Scientist: The target is a DUF86 domain-containing protein from Pseudorhizobium, possibly just one domain of it: MNDRLQLYLEQMEKAAREACEFTHGRDYEAFINDTRTQKAVGMTLIILGEGVTRLERDYPAVVRDHPEIEWQQIIGMRDRAARGYLTLDMNIIWETVQSSIPDLLDRLQTLRHWRRQGE

The starting design is an 87-residue minibinder: SEEKKARKLIKKIVKKAKKLLKKKKKNGSVPDSEITDSLTDVIDSSDDDFEDLEFDAFVIFLAFNLLDGQIEDLDEFEQELIDFLLN

Computed backbone of the complex, before any changes:
């Protein structure tokens, strides 16, 4: 088992899970009025994008072999979150977490399972 | 030591940030992907094995703020990295 690969995937799964947890049971109005949660969610999106960037560099075969994950979309989310414009468009951050992150979490869990078994 | 490893990595990151600042002054802007990819490359290709993606994310956040002028200079940028890794 490649320990570095598993370390990246574990951190990415944790970040995706946290993004879901931080927004669970909230509506958009609650989110836009909670600066602490906005910053925490933003950080999870940057972490996800950094995970993809590291995977592309260190494990390009993993990225190539799993086209079901929208790797470039994840990098795009990172760039938007990292821009440092908290008021830029929290609606986009919110919609990304609501529409894209749960599917990504499922796909990351599946990827970690296949890598353990398939070697 | 772990402190020596961290200080060495911080110096490499600051050096890259300085190059990005020079490029922004010369060209007016630096593409977002160049900022993020080049800093990730420095961390990932370091002699030290830093696999903490939270640190990557923090460095990227700081770099965007440095280039946007929210962080005044490289000394402040470096101090934030020191605070993160050593305090």
């Amino acid at each position: 088992m490649n320990d570095r690969l598993q370390l990246y995937l574990e951190q990415m799964e944790k970040a995706a899970r946290e993004a879901c947890e931080f927004t669970h049971g909230r509506d958009y109005e609650a989110f836009i009025n909670d600066t602490r949660t906005q910053k925490a969610v933003g950080m999870t999106l940057i972490i996800l994008g950094e995970g993809v960037t590291r995977l592309e560099r260190d494990y390009p075969a993993v990225v190539r072999d799993h086209p079901e994950i929208e790797w470039q979309q994840i990098i795009g989310m990172r760039d938007r979150a990292a821009r440092g414009y908290l008021t830029l468009d929290m609606n986009i951050i919110w919609e990304t977490v609501q529409s894209s992150i749960p599917d990504l979490l499922d796909r990351l869990q599946t990827l970690r399972h296949w890598r353990r078994q398939g070697e | 030591s772990e402190e020596k490893k961290a200080r060495k990595l911080i110096k490499k990151i600051v050096k890259k940030a300085k190059k990005l600042l020079k490029k922004k002054k010369k060209n007016g802007s630096v593409p977002d992907s160049e900022i993020t990819d080049s800093l990730t490359d420095v961390i990932d290709s370091s002699d030290d094995d830093f696999e903490d993606l939270e640190f990557d994310a923090f460095v990227i956040f700081l770099a965007f703020n440095l280039l946007d002028g929210q962080i005044e200079d490289l000394d402040e940028f470096e101090q934030e990295l020191i605070d993160f890794l050593l305090n």

How does it sit?

Colleague: Its second and third helices and their connecting loop lie against the target's helices. Acidic binder side chains meet the target's Arg4, Arg54, Arg57, Arg78 and Arg83, while the binder's Leu53, Ala57 and Ile60 cover a greasy patch around target Ile46 and Ile47. The structures and binding outcomes here are all computer predictions, not measurements.

Scientist: The first trial puts tyrosine in place of the binder's Asp44, which forms salt bridges with target Arg4 and Arg54, and histidine in place of Ile60, which rests against Ile46 and Glu50.

Colleague: That is expected to be a much weaker binder. Tyr44 hydrogen-bonds to target Asp58 but loses the salt bridges, and His60 only grazes the surface. Lost charge pairing, lost packing or both could be responsible. The starting design remains our reference, the best so far.

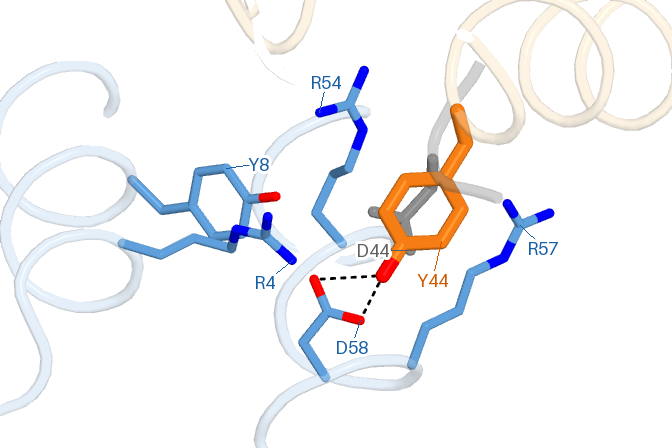
Tyrosine in place of Asp44 near target Arg4, Arg54 and Asp58, with the old side chain gray, the new one orange and target residues blue. Here and below, any dashes link polar atoms that lie close in one sampled model; a bond that most other predictions lack is treated as absent in the text.

Scientist: What about tyrosine in place of Phe64, whose ring lies against target Ala82 and Arg83?

Colleague: It is predicted to be tolerated, with no real gain, so the reference stays. The ring keeps the same neighbors, and the hydroxyl apparently adds little.

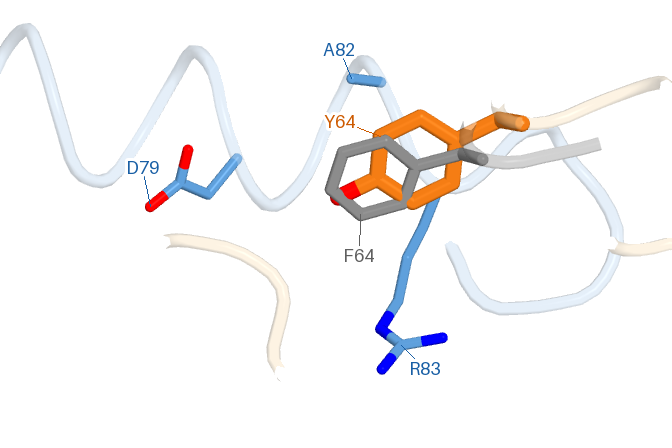
Tyrosine in place of Phe64, with target Asp79, Ala82 and Arg83.

Scientist: The binder's Asp56 pairs with target Arg54 but sits near the similarly charged Glu50. Suppose we have arginine in place of Asp56?

Colleague: We expect a weaker binder. Arg56 pairs with Glu50 but now faces Arg54's positive charge, and the binder's loop loses backbone hydrogen bonds to Arg54 and Gln11. Complementing Arg54 seems to matter more than complementing Glu50.

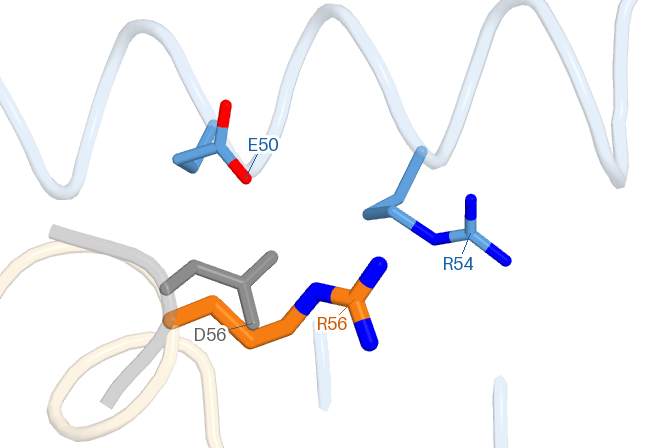
Arginine in place of Asp56, with target Glu50 and Arg54.

Scientist: And lysine in place of Phe61, on the binder's third helix, which has no steady contact with the target?

Colleague: That is predicted to be advantageous, and it becomes the reference. Lys61 leans against target Ala82 and hydrogen-bonds to its backbone. A flexible chain with a polar tip may find partners here that a rigid ring cannot.

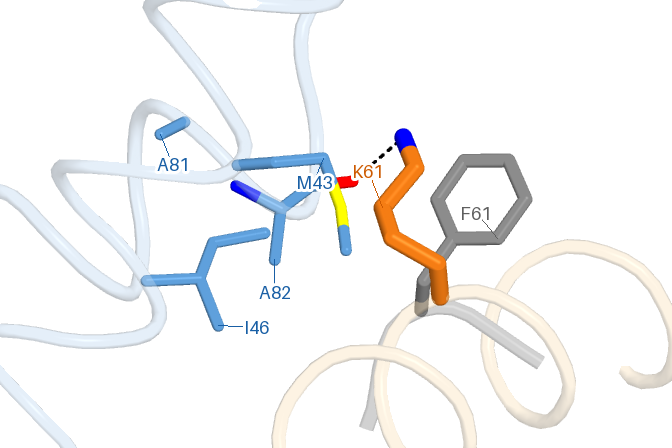
Lysine in place of Phe61, with target Met43, Ile46 and Ala82.

Scientist: Next come aspartate in place of Glu51 and glutamine in place of Asn65. Glu51, in the loop, pairs with target Arg4 and touches Leu7, Tyr8 and Gln11. Asn65 has no lasting partner.

Colleague: This is expected to be a stronger binder, so both swaps carry forward. Asp51 keeps Arg4, adds a salt bridge to Arg54 and hydrogen-bonds to Tyr8. Gln65 still has no partner, and Lys61 loses its bond to Ala82. The shorter acid may fit better between the arginines, but neither swap is isolated.

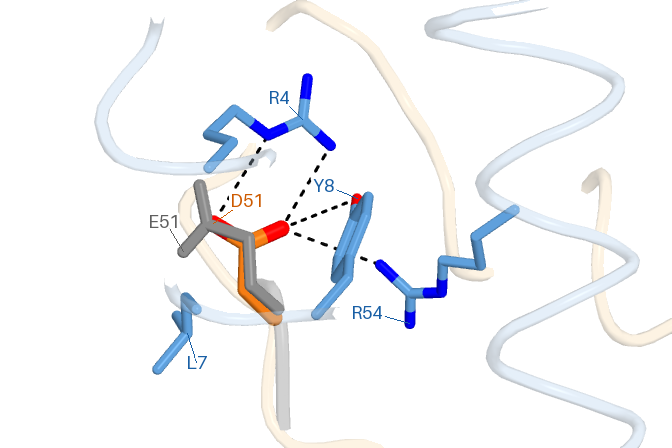
Aspartate in place of Glu51, with target Arg4, Tyr8 and Arg54.

Scientist: On this reference, what does arginine in place of Asp56 do? The aspartate still lies between target Glu50 and Arg54.

Colleague: It is predicted to be highly damaging. Arg56 again gains Glu50 while confronting Arg54, and the binder's Asp41 and Asp44 lose their salt bridges to Arg57 and Arg4, respectively. The reversed charge probably unsettles the wider network.

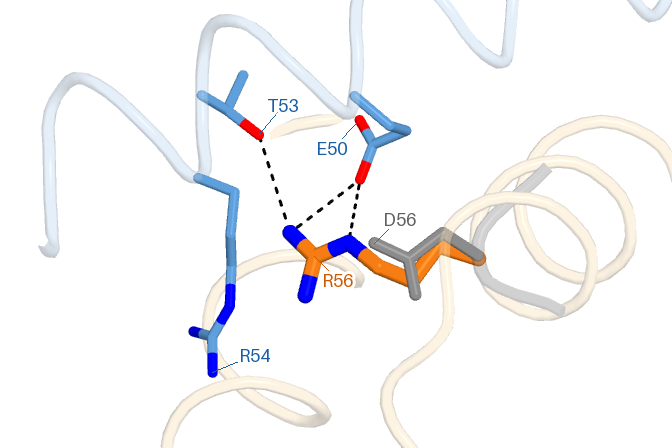
Arginine in place of Asp56, with target Glu50, Thr53 and Arg54.

Scientist: How about histidine in place of Phe64, the ring against target Ala82 and Arg83?

Colleague: The prediction is a weaker binder. His64 keeps Ala82 but trades Arg83 for Leu86. Since tyrosine is tolerated, a larger, less polar ring probably covers this spot better.

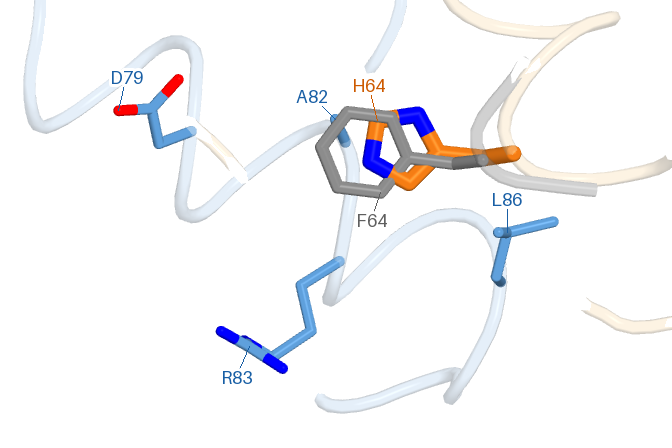
Histidine in place of Phe64, with target Ala82, Arg83 and Leu86.

Scientist: Now take arginine in place of Asp56, the partner of target Arg54, together with tyrosine in place of Phe58, which just brushes Met43.

Colleague: Together they are expected to give a far weaker binder. Arg56 pairs with Glu50 but crowds Arg54, the binder's Asp44 lets go of Arg4, and Tyr58 stays at the margin. Arginine alone is very costly on this reference, so the pair says little about tyrosine.

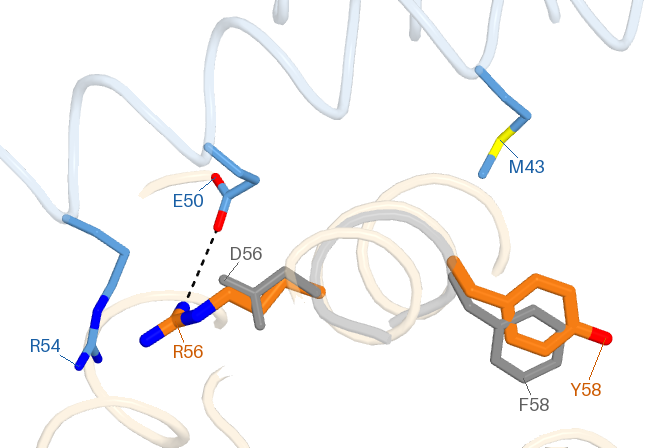
Arginine in place of Asp56 and tyrosine in place of Phe58, with target Met43, Glu50 and Arg54.

Scientist: Then what of tyrosine in place of Phe58 by itself, at that light contact with Met43?

Colleague: It is predicted to be damaging. Tyr58 still only skims Met43, while the binder's Asp41 and Asp44 lose their bridges to Arg57 and Arg4. The local contacts don't explain that.

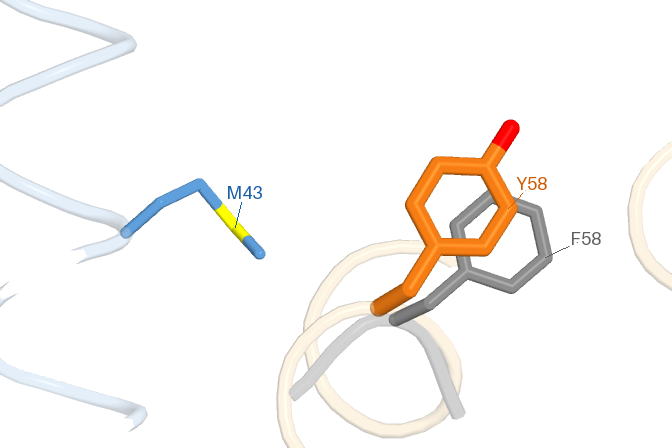
Tyrosine in place of Phe58, with target Met43.

Scientist: In the binder's loop, Asp52 hardly reaches target Gln11. What happens with leucine in place of Asp52?

Colleague: Predicted binding is about the same, and the reference stands. Leucine is just as peripheral, which suggests the interface doesn't depend on this charge.

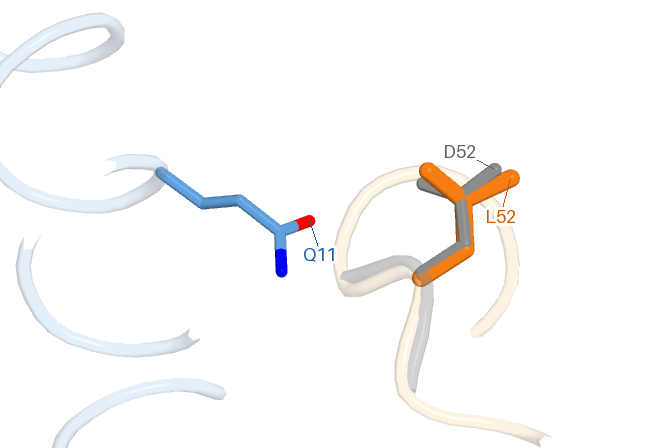
Leucine in place of Asp52, with target Gln11.

Scientist: Consider tyrosine in place of Ser33, which grazes target Asp79, plus tryptophan in place of Asp56, beside Glu50 and Arg54.

Colleague: That is expected to be a much weaker binder. No reliable bound arrangement emerges, so there are no new contacts to describe. Both swaps add bulk and one removes Arg54's partner, but the blame can't be divided.

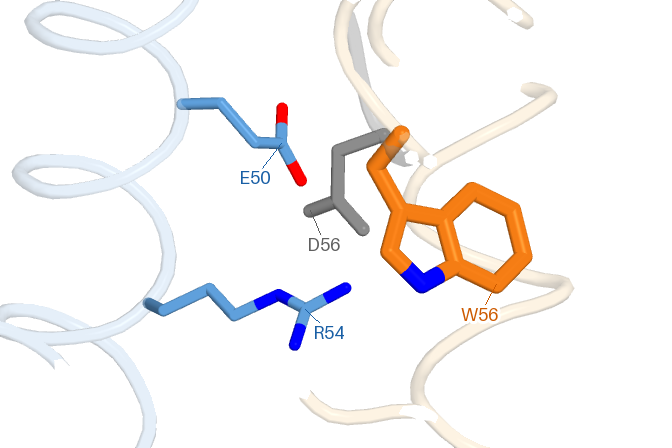
Tryptophan in place of Asp56, with target Glu50 and Arg54.

Scientist: And lysine in place of Asp56, with glycine in place of Ala57? Asp56 pairs with target Arg54, and Ala57 nestles against Ile46 and Ile47.

Colleague: The pair is predicted to be severely damaging, and the binder's placement is too uncertain to read. Lysine would bring positive charge to Arg54, while glycine removes a methyl group and tends to loosen helices. Either could contribute.

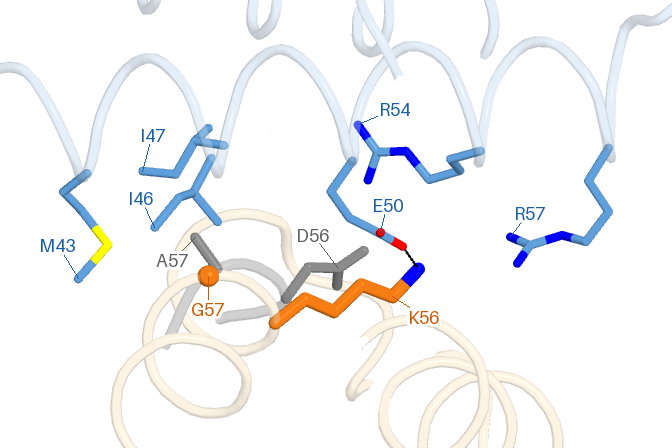
Lysine in place of Asp56 and glycine in place of Ala57, with target Ile46, Ile47, Glu50 and Arg54.

Scientist: On the binder's second helix, Thr36 touches target Arg78 and hydrogen-bonds to both it and Asp79. What about serine in place of Thr36?

Colleague: We expect a stronger binder, and it becomes the reference. Ser36 keeps the bond to Asp79 and still touches Arg78, though without the hydrogen bond. Dropping the branch may ease the fit, but the contacts alone don't account for the gain.

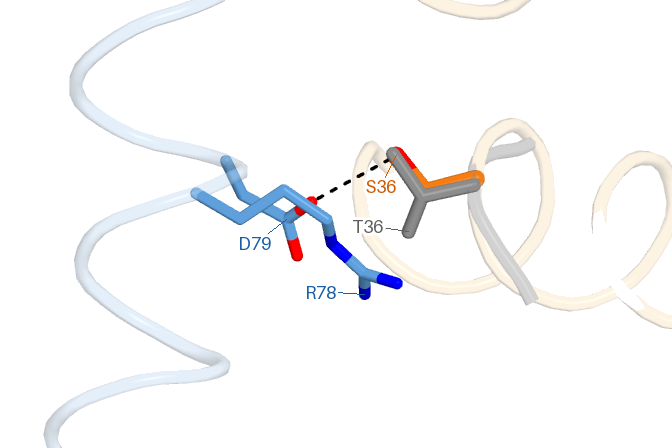
Serine in place of Thr36, with target Arg78 and Asp79.

Scientist: What about glycine in place of Asp51? Its side chain engages target Arg4, Leu7, Tyr8 and Arg54, and it has a backbone hydrogen bond with Gln11.

Colleague: It is predicted to be tolerated, though not adopted. Gly51 keeps only the backbone bond, but the binder's Asp49 picks up salt bridges to Arg4 and Arg54. A neighboring acid can apparently stand in.

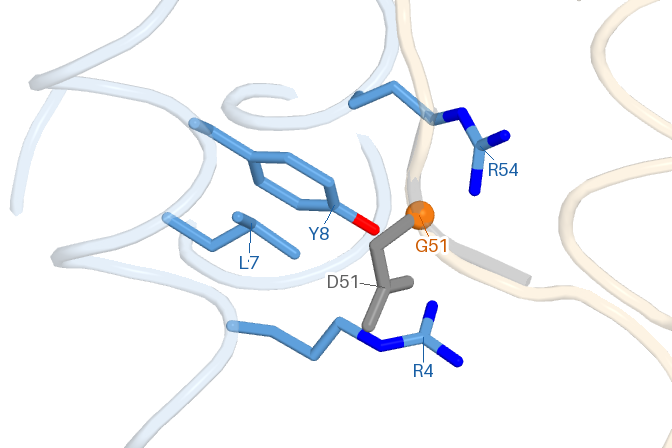
Glycine in place of Asp51, with target Arg4, Tyr8 and Arg54.

Scientist: And asparagine in place of Asp48, a loop residue with no steady target partner?

Colleague: Expected binding hardly changes, so the reference holds. Asn48 also stays clear of the target, which is probably why losing the charge costs so little.

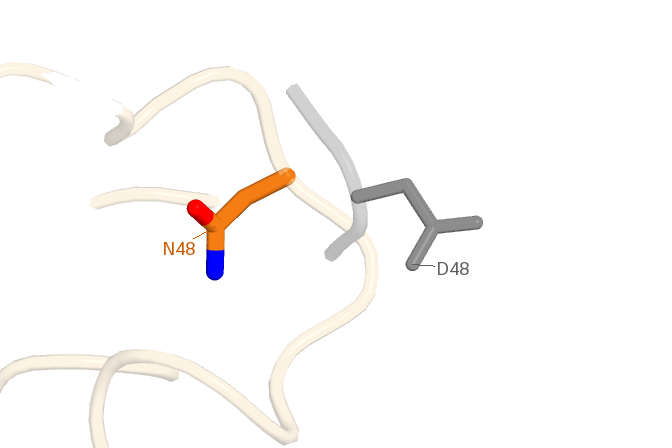
Asparagine in place of Asp48, with the old binder overlaid on the new pose and no target residue near enough to draw.

Scientist: Suppose we have alanine in place of Glu54, which lightly touches target Gln11 and Ile47, and phenylalanine in place of Lys61, now lying against Met43 and Tyr85.

Colleague: That is expected to be a weaker binder. Ala54 remains marginal, and Phe61 has the same neighbors as lysine, so the contacts offer little explanation. The result fits the earlier preference for lysine, though alanine may share the cost.

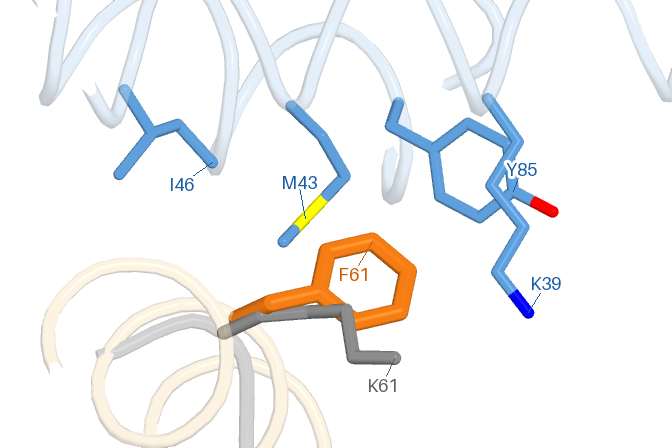
Phenylalanine in place of Lys61, with target Met43, Ile46 and Tyr85.

Scientist: What about glutamine in place of Asp32 and phenylalanine in place of Leu53? Asp32 pairs with target Arg83, while Leu53 sits among Tyr8, Gln11, Ile47, Glu50 and Gly51.

Colleague: They are predicted to be very damaging. Gln32 touches Arg83 without a salt bridge, and Phe53 loses Ile47 and Glu50 while meeting Arg54. The ring may fit this hollow poorly, but the missing charge could matter as much.

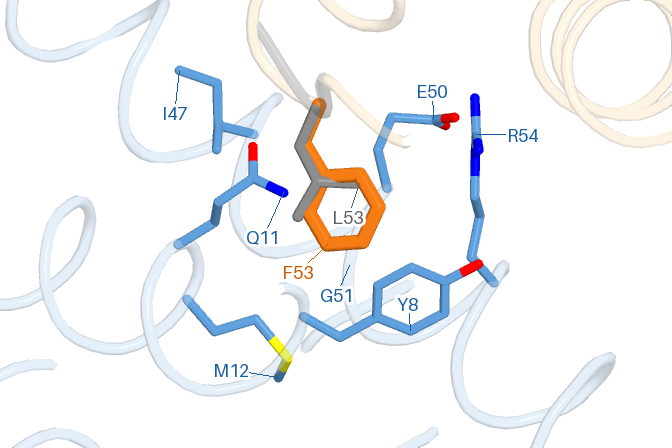
Phenylalanine in place of Leu53, with target Tyr8, Gln11, Ile47, Gly51 and Arg54.

Scientist: Which design comes out best overall?

Colleague: The one carrying Ser36, Asp51, Lys61 and Gln65. It has a confidently modelled interface and is expected to be a much stronger binder than the start: SEEKKARKLIKKIVKKAKKLLKKKKKNGSVPDSEISDSLTDVIDSSDDDFDDLEFDAFVIKLAFQLLDGQIEDLDEFEQELIDFLLN

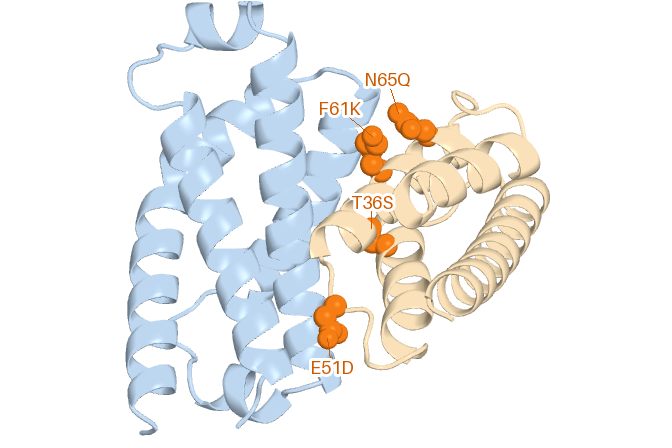
The whole final complex, with the target pale blue, the binder pale orange and side chains that differ from the start as orange spheres.

Scientist: So what does this target want from a binder?

Colleague: The predictions favor acids facing its arginines: binder Asp56 at Arg54, an acid at 51 or nearby for Arg4 and Arg54, and Asp32, Asp37, Asp41 and Asp44 along the second helix. Compact nonpolar Leu53, Ala57 and Ile60 cover the patch around target Ile46 and Ile47, though they are only varied alongside other swaps. Elsewhere on the binder, the predictions prefer serine at 36, lysine at 61, phenylalanine at 58, and phenylalanine or tyrosine at 64, with latitude at 48 and 52. They argue against histidine at 64, tyrosine at 58 and, most consistently, positive charge at 56.